# Substitutions in a nanobody against an Oceanispirochaeta protein

The target was the dinitrogenase iron-molybdenum cofactor biosynthesis domain-containing protein from Oceanispirochaeta.

Target sequence: MILALCSKGTDLDSELDERFGRCENFLIYDTEEETFLSLKNMAKDEAGGAGLLAVQLIVDQGAGVLIAPEVGPQGMDALIQFGIPVFKQGKSKTANAAIKAWSNHQLPLIEKNKSTGLRRA

Starting nanobody (VHH), numbered sequentially along the chain: QVQLQESGGGLVQAGGSLRLSCAASGTINSNSVMGWYRQAPGKEREFVATITGKGNARYADSVKGRFTISRDNAKNTVYLQMNSLKPEDTAVYYCAVLILGSSFELYWGQGTQVTVSS

Computed backbone of the complex, before any changes:
Amino acid sequence: MILALCSKGTDLDSELDERFGRCENFLIYDTEEETFLSLKNMAKDEAGGAGLLAVQLIVDQGAGVLIAPEVGPQGMDALIQFGIPVFKQGKSKTANAAIKAWSNHQLPLIEKNKSTGLRRA
Amino acid sequence: QVQLQESGGGLVQAGGSLRLSCAASGTINSNSVMGWYRQAPGKEREFVATITGKGNARYADSVKGRFTISRDNAKNTVYLQMNSLKPEDTAVYYCAVLILGSSFELYWGQGTQVTVSS
Repeated sequence: MILALCSKGTDLDSELDERFGRCENFLIYDTEEETFLSLKNMAKDEAGGAGLLAVQLIVDQGAGVLIAPEVGPQGMDALIQFGIPVFKQGKSKTANAAIKAWSNHQLPLIEKNKSTGLRRA
Repeated sequence: QVQLQESGGGLVQAGGSLRLSCAASGTINSNSVMGWYRQAPGKEREFVATITGKGNARYADSVKGRFTISRDNAKNTVYLQMNSLKPEDTAVYYCAVLILGSSFELYWGQGTQVTVSS
């Protein structure tokens, strides 16, 4: 399973970022190989559309799960269509802590309510 | 504008195999994601598999190990090899192209029926 996480730094002991679309880095963790890479988030400096560009970045890395803070509505719509579940990183301080919490089924899944009118323009 | 045409659906016995193809016309690039979705009667359309222009594939848990997605970028064509088919795989299979940029664009094919008999 390939996990994507939002990080202020470049390793698994780094503090998680509080932002998705504008986080400093994505950490891409392979749970089968127990390896990772750091990807600088080029979307963080965009004037608009950073959430969708961030989704593109993690999709290009083959991410199958996102552990994140709040994700905007356009980003969530895209992730749903890509079949990428989003788990709330919650109080986890580091990427390692979030990965352990996820593997222990301790992170809540963020679900989009299909019947809500909250997406109305 | 992207147009998609699926082929390769049909009737097959359980344990059998089918190969779906979907050709895209119009402008797509290596950053687009191509995929397969399916809808059984009375159910919502569900994710089956996606593949990036770089060849990174993802699968729904229900099809892992049985289905293989592949892509020919020169032909703008995506394939789904379906092995060890089960009656619960019966659905209309839709090809999709997903394009991200300043907005999210999603293009669907017309669908091809796959029926797996016991």

All structures and binding effects described here were computed, and none was measured.

## Design 1: N56->G, L98->D and S103->T

Combining N56->G in CDR2 with L98->D and S103->T in CDR3 had a large negative predicted effect relative to the start. Binder N56 had hydrogen bonded to the backbone of target D60, L98 had rested against target Q81 and F82, and S103 had grazed target L52. The variant could not be placed reliably. A carboxylate beside the F82 ring was a plausible cause, although the substitutions were not separated.

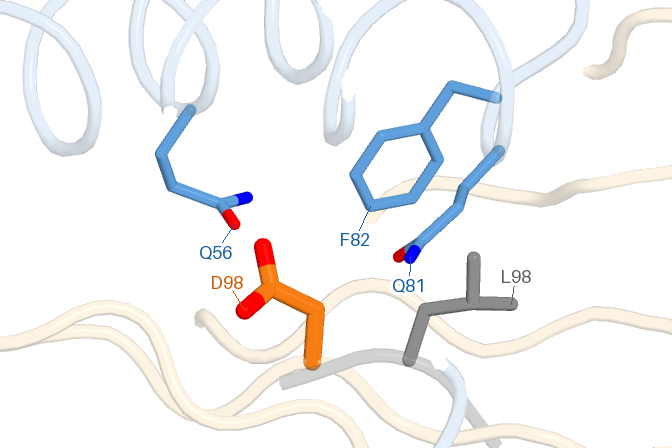
L98->D with target Q56, Q81 and F82; close-ups show the old side chain in gray, the new one in orange and target residues in blue. Each close-up shows one of several predicted models, with close polar atoms joined by dashes; a bond that most other predictions lack is treated as absent in the text.

## Design 2: T52->F

The predicted effect of T52->F in CDR2 was negative, so the starting design remained the running best. The threonine had sat against target V59, whereas phenylalanine gave no dependable binding arrangement. The ring may have been too bulky for the space.

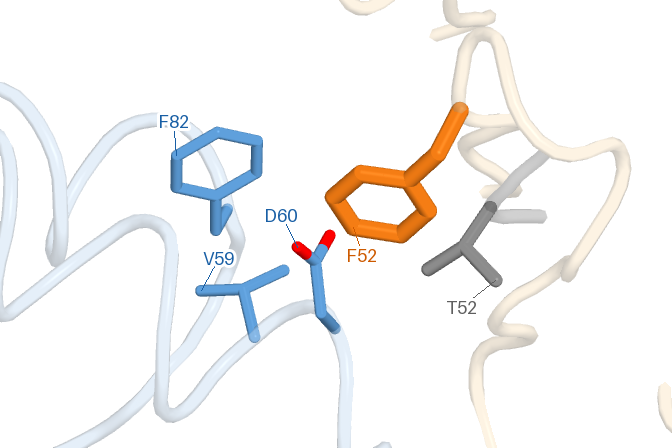
T52->F with target V59, D60 and F82.

## Design 3: L106->K

L106->K in CDR3 had a positive predicted effect, and this design became the running best. Leucine had packed against target Q81. Lysine kept that contact and added a salt bridge to target D77, probably because its long hydrocarbon stem could stand in for leucine while its charged tip reached the acid. Nearby, binder F104 gained packing against target D77 and a backbone hydrogen bond to target Q74.

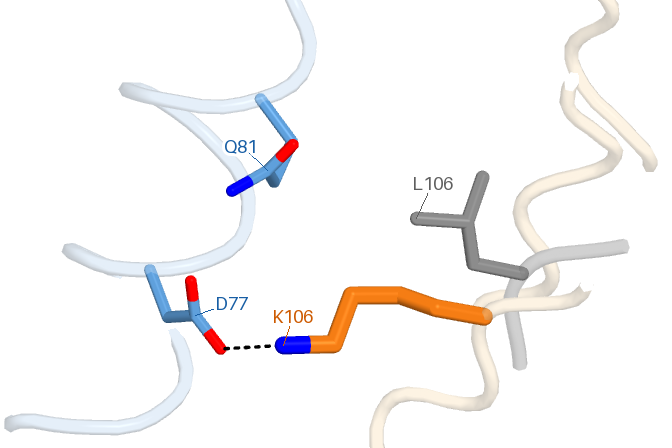
L106->K beside target D77 and Q81.

## Design 4: G101->M, S102->R and F104->L

For G101->M, S102->R and F104->L, all in CDR3, the predicted effect was strongly negative, and the set was dropped. Binder G101 and S102 had only brushed the target, but F104 had lain against target L52, D77, A78, Q81 and F82. No trustworthy complex emerged for the variant. Losing the broad aromatic ring could explain this, as could crowding or reduced loop flexibility from the other substitutions.

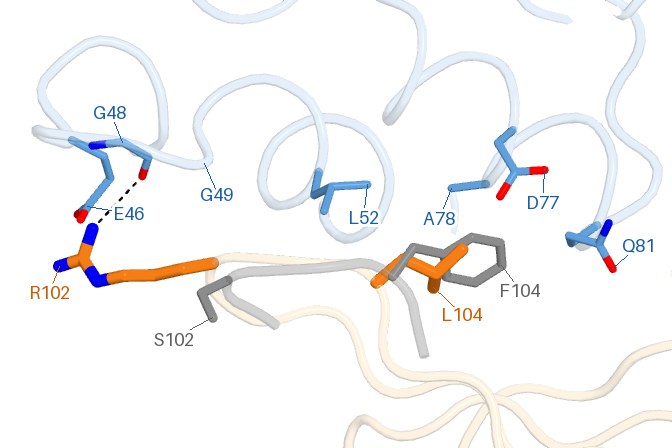
F104->L and S102->R with target E46, G48, G49, L52, D77, A78 and Q81.

## Design 5: N56->Q

N56->Q in CDR2 was predicted to be about neutral and was not kept. Asparagine had hydrogen bonded to the backbone of target D60 and packed against target G62, while the longer glutamine only skimmed target residues V59 to G62. The original contacts apparently contributed little.

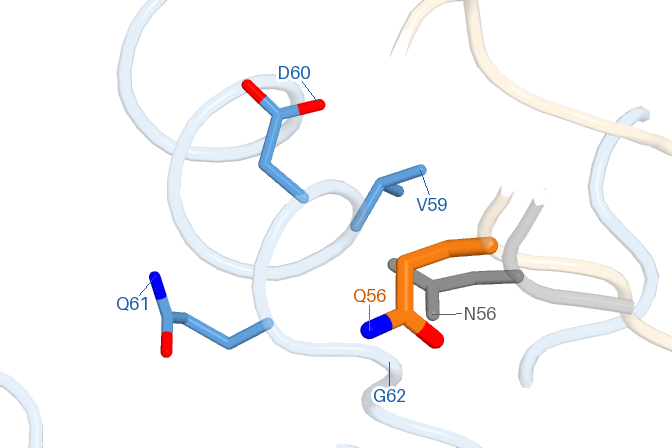
N56->Q beside target V59, D60, Q61 and G62.

## Design 6: N56->E

With N56->E, the predicted effect was again roughly neutral, leaving the running best in place. Glutamate retained the contact with target G62 but lost the bond to the target D60 backbone. The position thus seemed to tolerate extra length and even a negative charge.

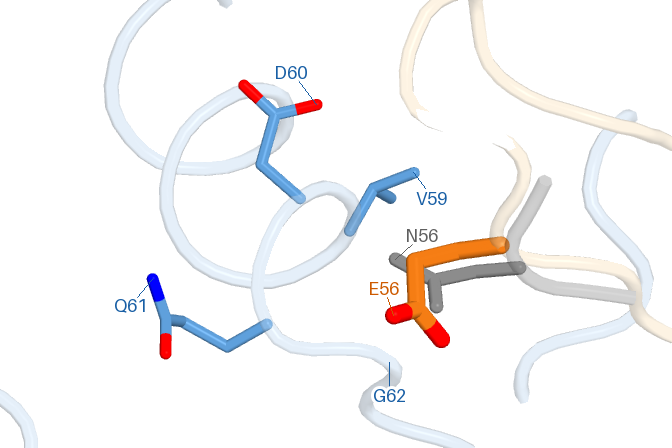
N56->E beside target V59, D60, Q61 and G62.

## Design 7: S102->Y

S102->Y in CDR3 made no appreciable difference to predicted binding and was set aside. Serine had made glancing contact with target L52 and Q74. Tyrosine settled against target G48, and binder T50 picked up a contact with target F82. This extra packing brought no evident benefit.

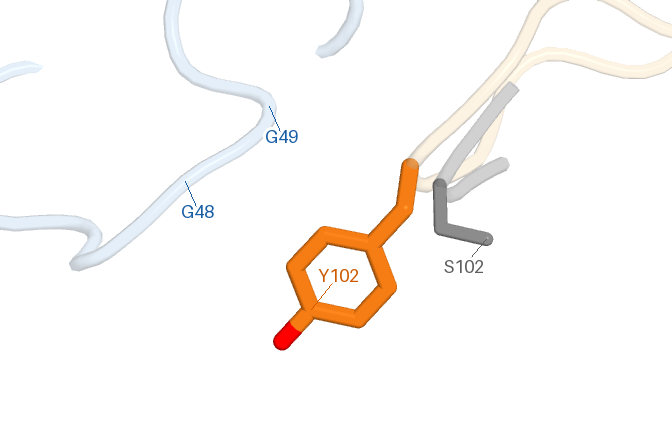
S102->Y with target G48 and G49.

## Design 8: L98->F

The predicted effect of L98->F in CDR3 was positive, and it joined L106->K in the running best. Leucine had by then been packing against target F82 alone. Phenylalanine reached both target Q81 and F82, while binder K106 gave up its packing against Q81. The larger, flat side chain probably covered this patch more fully and suited its aromatic neighbour.

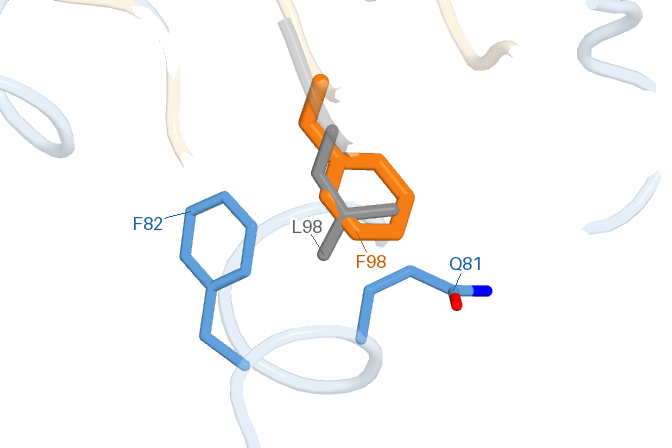
L98->F with target Q81 and F82.

## Design 9: N31->E

N31->E in CDR1 had an essentially neutral predicted effect and was not carried forward. Both residues hydrogen bonded to target Q56 through their own backbone, which likely explains why exchanging the side chain mattered so little.

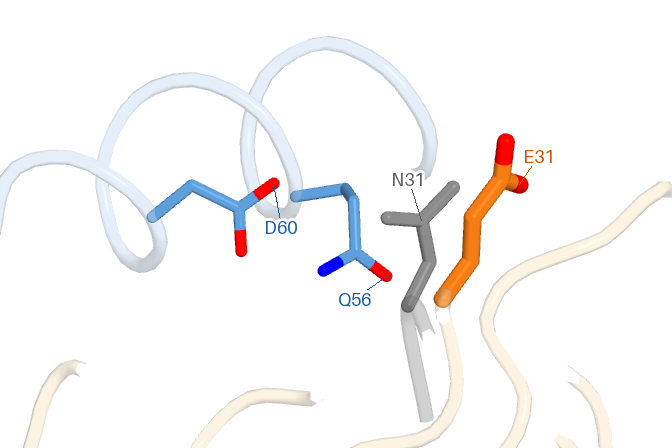
N31->E near target Q56 and D60.

## Design 10: T50->I, K54->N and A57->T

Together, the CDR2 substitutions T50->I, K54->N and A57->T gave a positive predicted effect, and all entered the running best. Binder I50 lay against target F82 as threonine had, but offered the ring a wholly nonpolar side chain. At binder position 54, a salt bridge and packing with target D60 gave way to a hydrogen bond to that residue's backbone. Position 57 had no lasting target contact before or after. Better hydrophobic packing or the new hydrogen bond may have helped, but no single substitution could be credited.

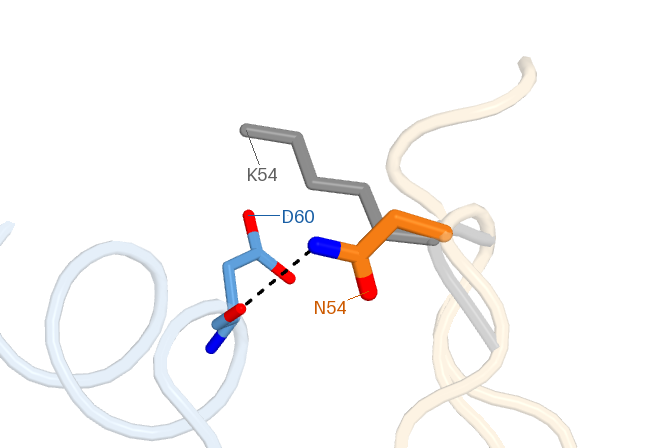
K54->N beside target D60.

## Design 11: S102->D

Predicted binding was about unchanged by S102->D in CDR3, so serine stayed. Both residues touched target G49, L52 and Q74 only lightly, and aspartate also grazed target G48. Taken with the tyrosine result, this suggested a permissive position at the rim of the interface.

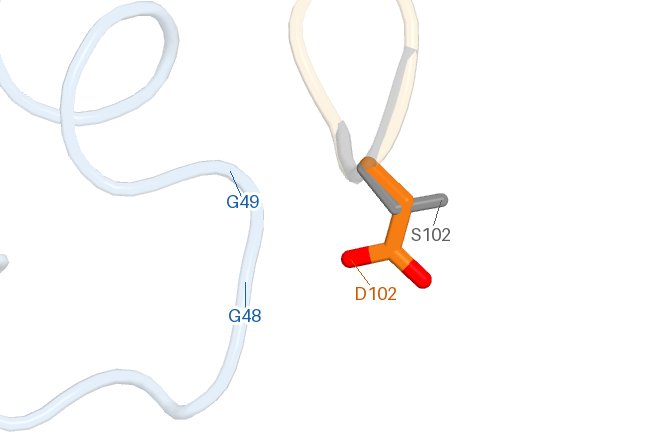
S102->D with target G48 and G49.

## Design 12: R58->N, F98->A and L100->Q

R58->N in CDR2, with F98->A and L100->Q in CDR3, produced a large negative predicted effect and was discarded. Binder R58 had hydrogen bonded to the target backbone at G64, F82 and G83. Binder F98 had covered target Q81 and F82, and L100 had nestled among target L52, V55, Q56 and F82. The variant's placement was uncertain. Shortening the arginine, removing the ring and making the leucine polar could each have weakened the modelled interface.

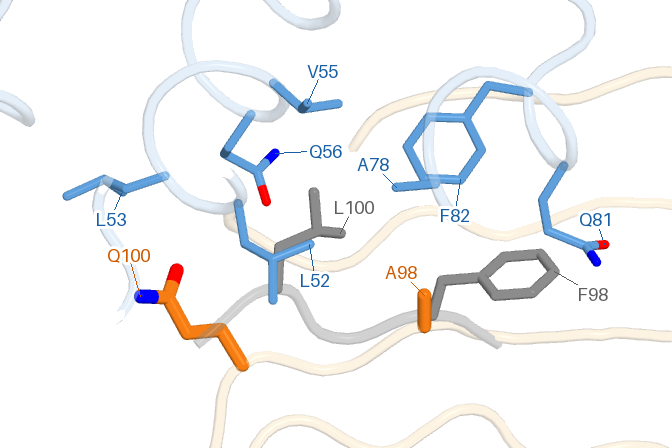
L100->Q and F98->A, with the variant laid onto the earlier design's pose, among target L52, L53, V55, Q56, A78, Q81 and F82.

## Design 13: V33->N

For V33->N in CDR1 the predicted effect was negative, and valine was retained. Asparagine still touched target F82 and added a hydrogen bond to target Q56, while binder N54 gained packing against target D60. However, binder N31 lost its backbone bond to Q56. The new bond may merely have replaced the old one, at the cost of putting a polar amide against an aromatic ring.

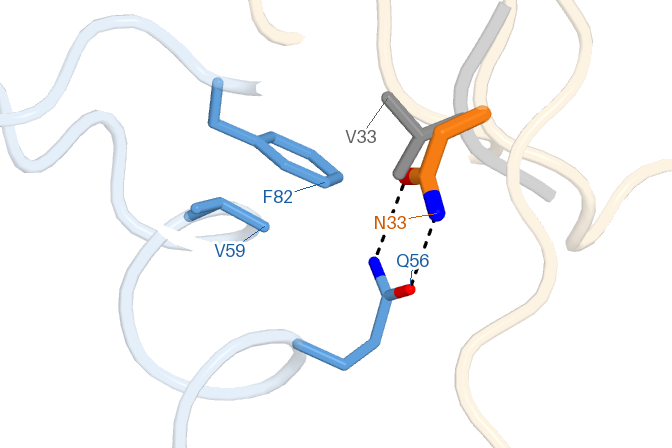
V33->N with target Q56, V59 and F82.

## Design 14: L100->H, S102->N and F104->H

The CDR3 set L100->H, S102->N and F104->H was strongly negative in its predicted effect, and the running best stood. Binder L100 and F104 had between them covered nonpolar target residues L52, V55, A78 and F82, whereas S102 had been peripheral. No convincing pose was found afterwards. Because position 102 had tolerated other residues, the more polar histidines were the likelier cause, though neither was tested alone.

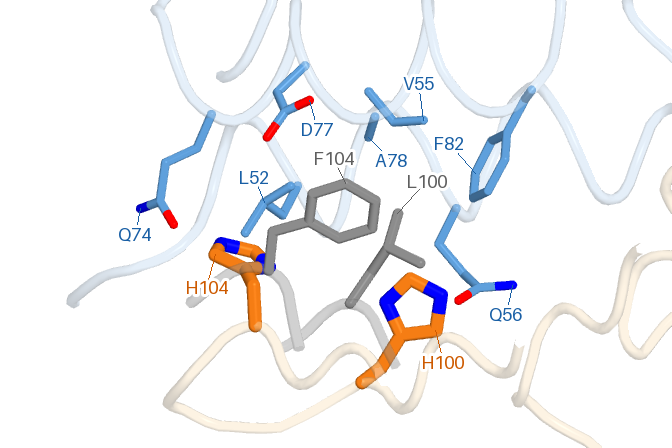
L100->H and F104->H, with the variant laid onto the earlier design's pose, among target L52, V55, Q56, Q74, D77, A78 and F82.

## Design 15: T52->A

T52->A in CDR2 had a near-neutral predicted effect and was not adopted. Threonine's packing against target V59 dwindled to faint contact with V59 and D60. Elsewhere, binder Y37 gained a hydrogen bond to target Q81, and binder W108 packed against the same residue. Either the threonine contact was dispensable or these gains offset its loss.

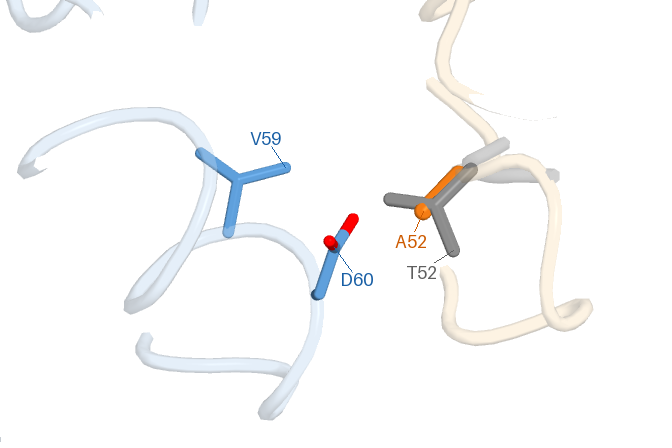
T52->A beside target V59 and D60.

## Design 16: N56->P, R58->E and F98->W

With N56->P and R58->E in CDR2 and F98->W in CDR3, the predicted effect was large and negative, so none was kept. The nanobody adopted a different pose, with its P56 against target A78 and Q81, its E58 against target Q74, and its W98 against target E46 and L53. The hydrogen bonds from binder N56 and R58 to the target backbone were gone. Glutamate cannot donate such bonds as arginine does, but proline's rigidity or tryptophan's bulk may also have driven the shift.

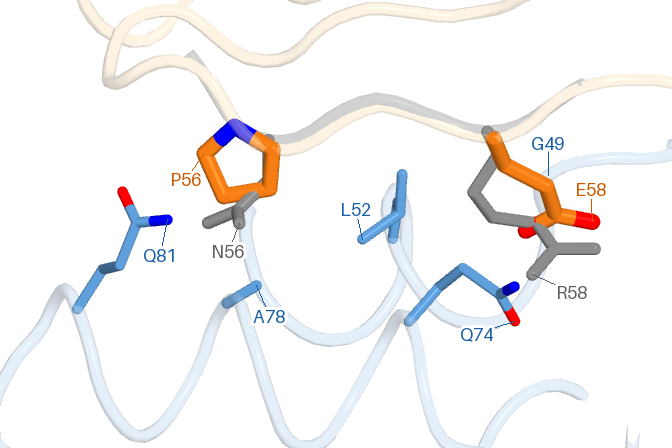
R58->E and N56->P, with the old binder laid onto the new pose, near target G49, L52, Q74, A78 and Q81.

## Design 17: T52->N

T52->N in CDR2 had a negative predicted effect, and threonine remained. Asparagine traded packing against target V59 for hydrogen bonds to the V59 backbone and to target D60. These may not have repaid the cost of stripping water from the amide. With alanine tolerated and phenylalanine unfavorable, the position appeared to prefer a compact side chain.

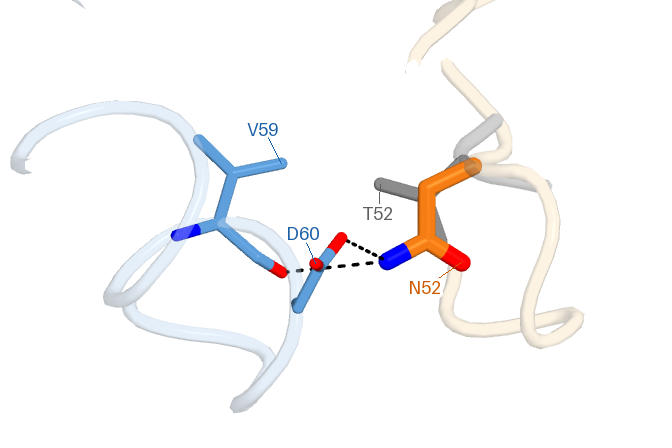
T52->N beside target V59 and D60.

## The overall best design

Design 10 was the overall best, carrying T50->I, K54->N, A57->T, L98->F and L106->K. Their combined predicted effect relative to the start was large and positive, and the interface was modelled with confidence.

Final sequence: QVQLQESGGGLVQAGGSLRLSCAASGTINSNSVMGWYRQAPGKEREFVAIITGNGNTRYADSVKGRFTISRDNAKNTVYLQMNSLKPEDTAVYYCAVFILGSSFEKYWGQGTQVTVSS

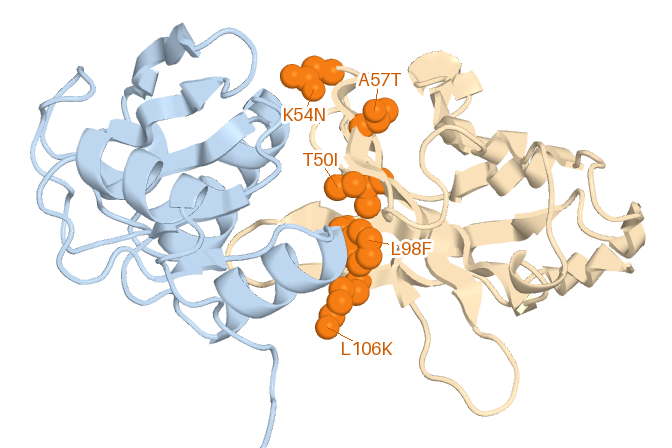
The whole final complex, with the target in pale blue, the binder in pale orange and side chains that differ from the start as orange spheres.

## What this target wants from a binder

The predictions favored a nonpolar surround for target F82, supplied by binder V33, F47, I50, F98 and L100, with F104 extending the cover over target L52 and A78. Phenylalanine was preferred to leucine at binder position 98, and valine to asparagine at 33. Support for I50, L100 and F104 came only from contacts and combined substitutions.

Around this core, the predictions favored lysine at binder position 106, paired with target D77. The best model also held the target backbone through hydrogen bonds from binder Y37, N54, N56 and R58, although the N56 bond was dispensable. Binder position 52 suited a small residue, while 31, 56 and 102 accepted the single substitutions tried without gain.

The predictions disfavored phenylalanine or asparagine at binder position 52, as well as combinations that replaced R58 or made positions 98, 100 or 104 smaller or more polar. At positions 33 and 52, they favored keeping nonpolar contact over introducing an amide, even when it formed new hydrogen bonds.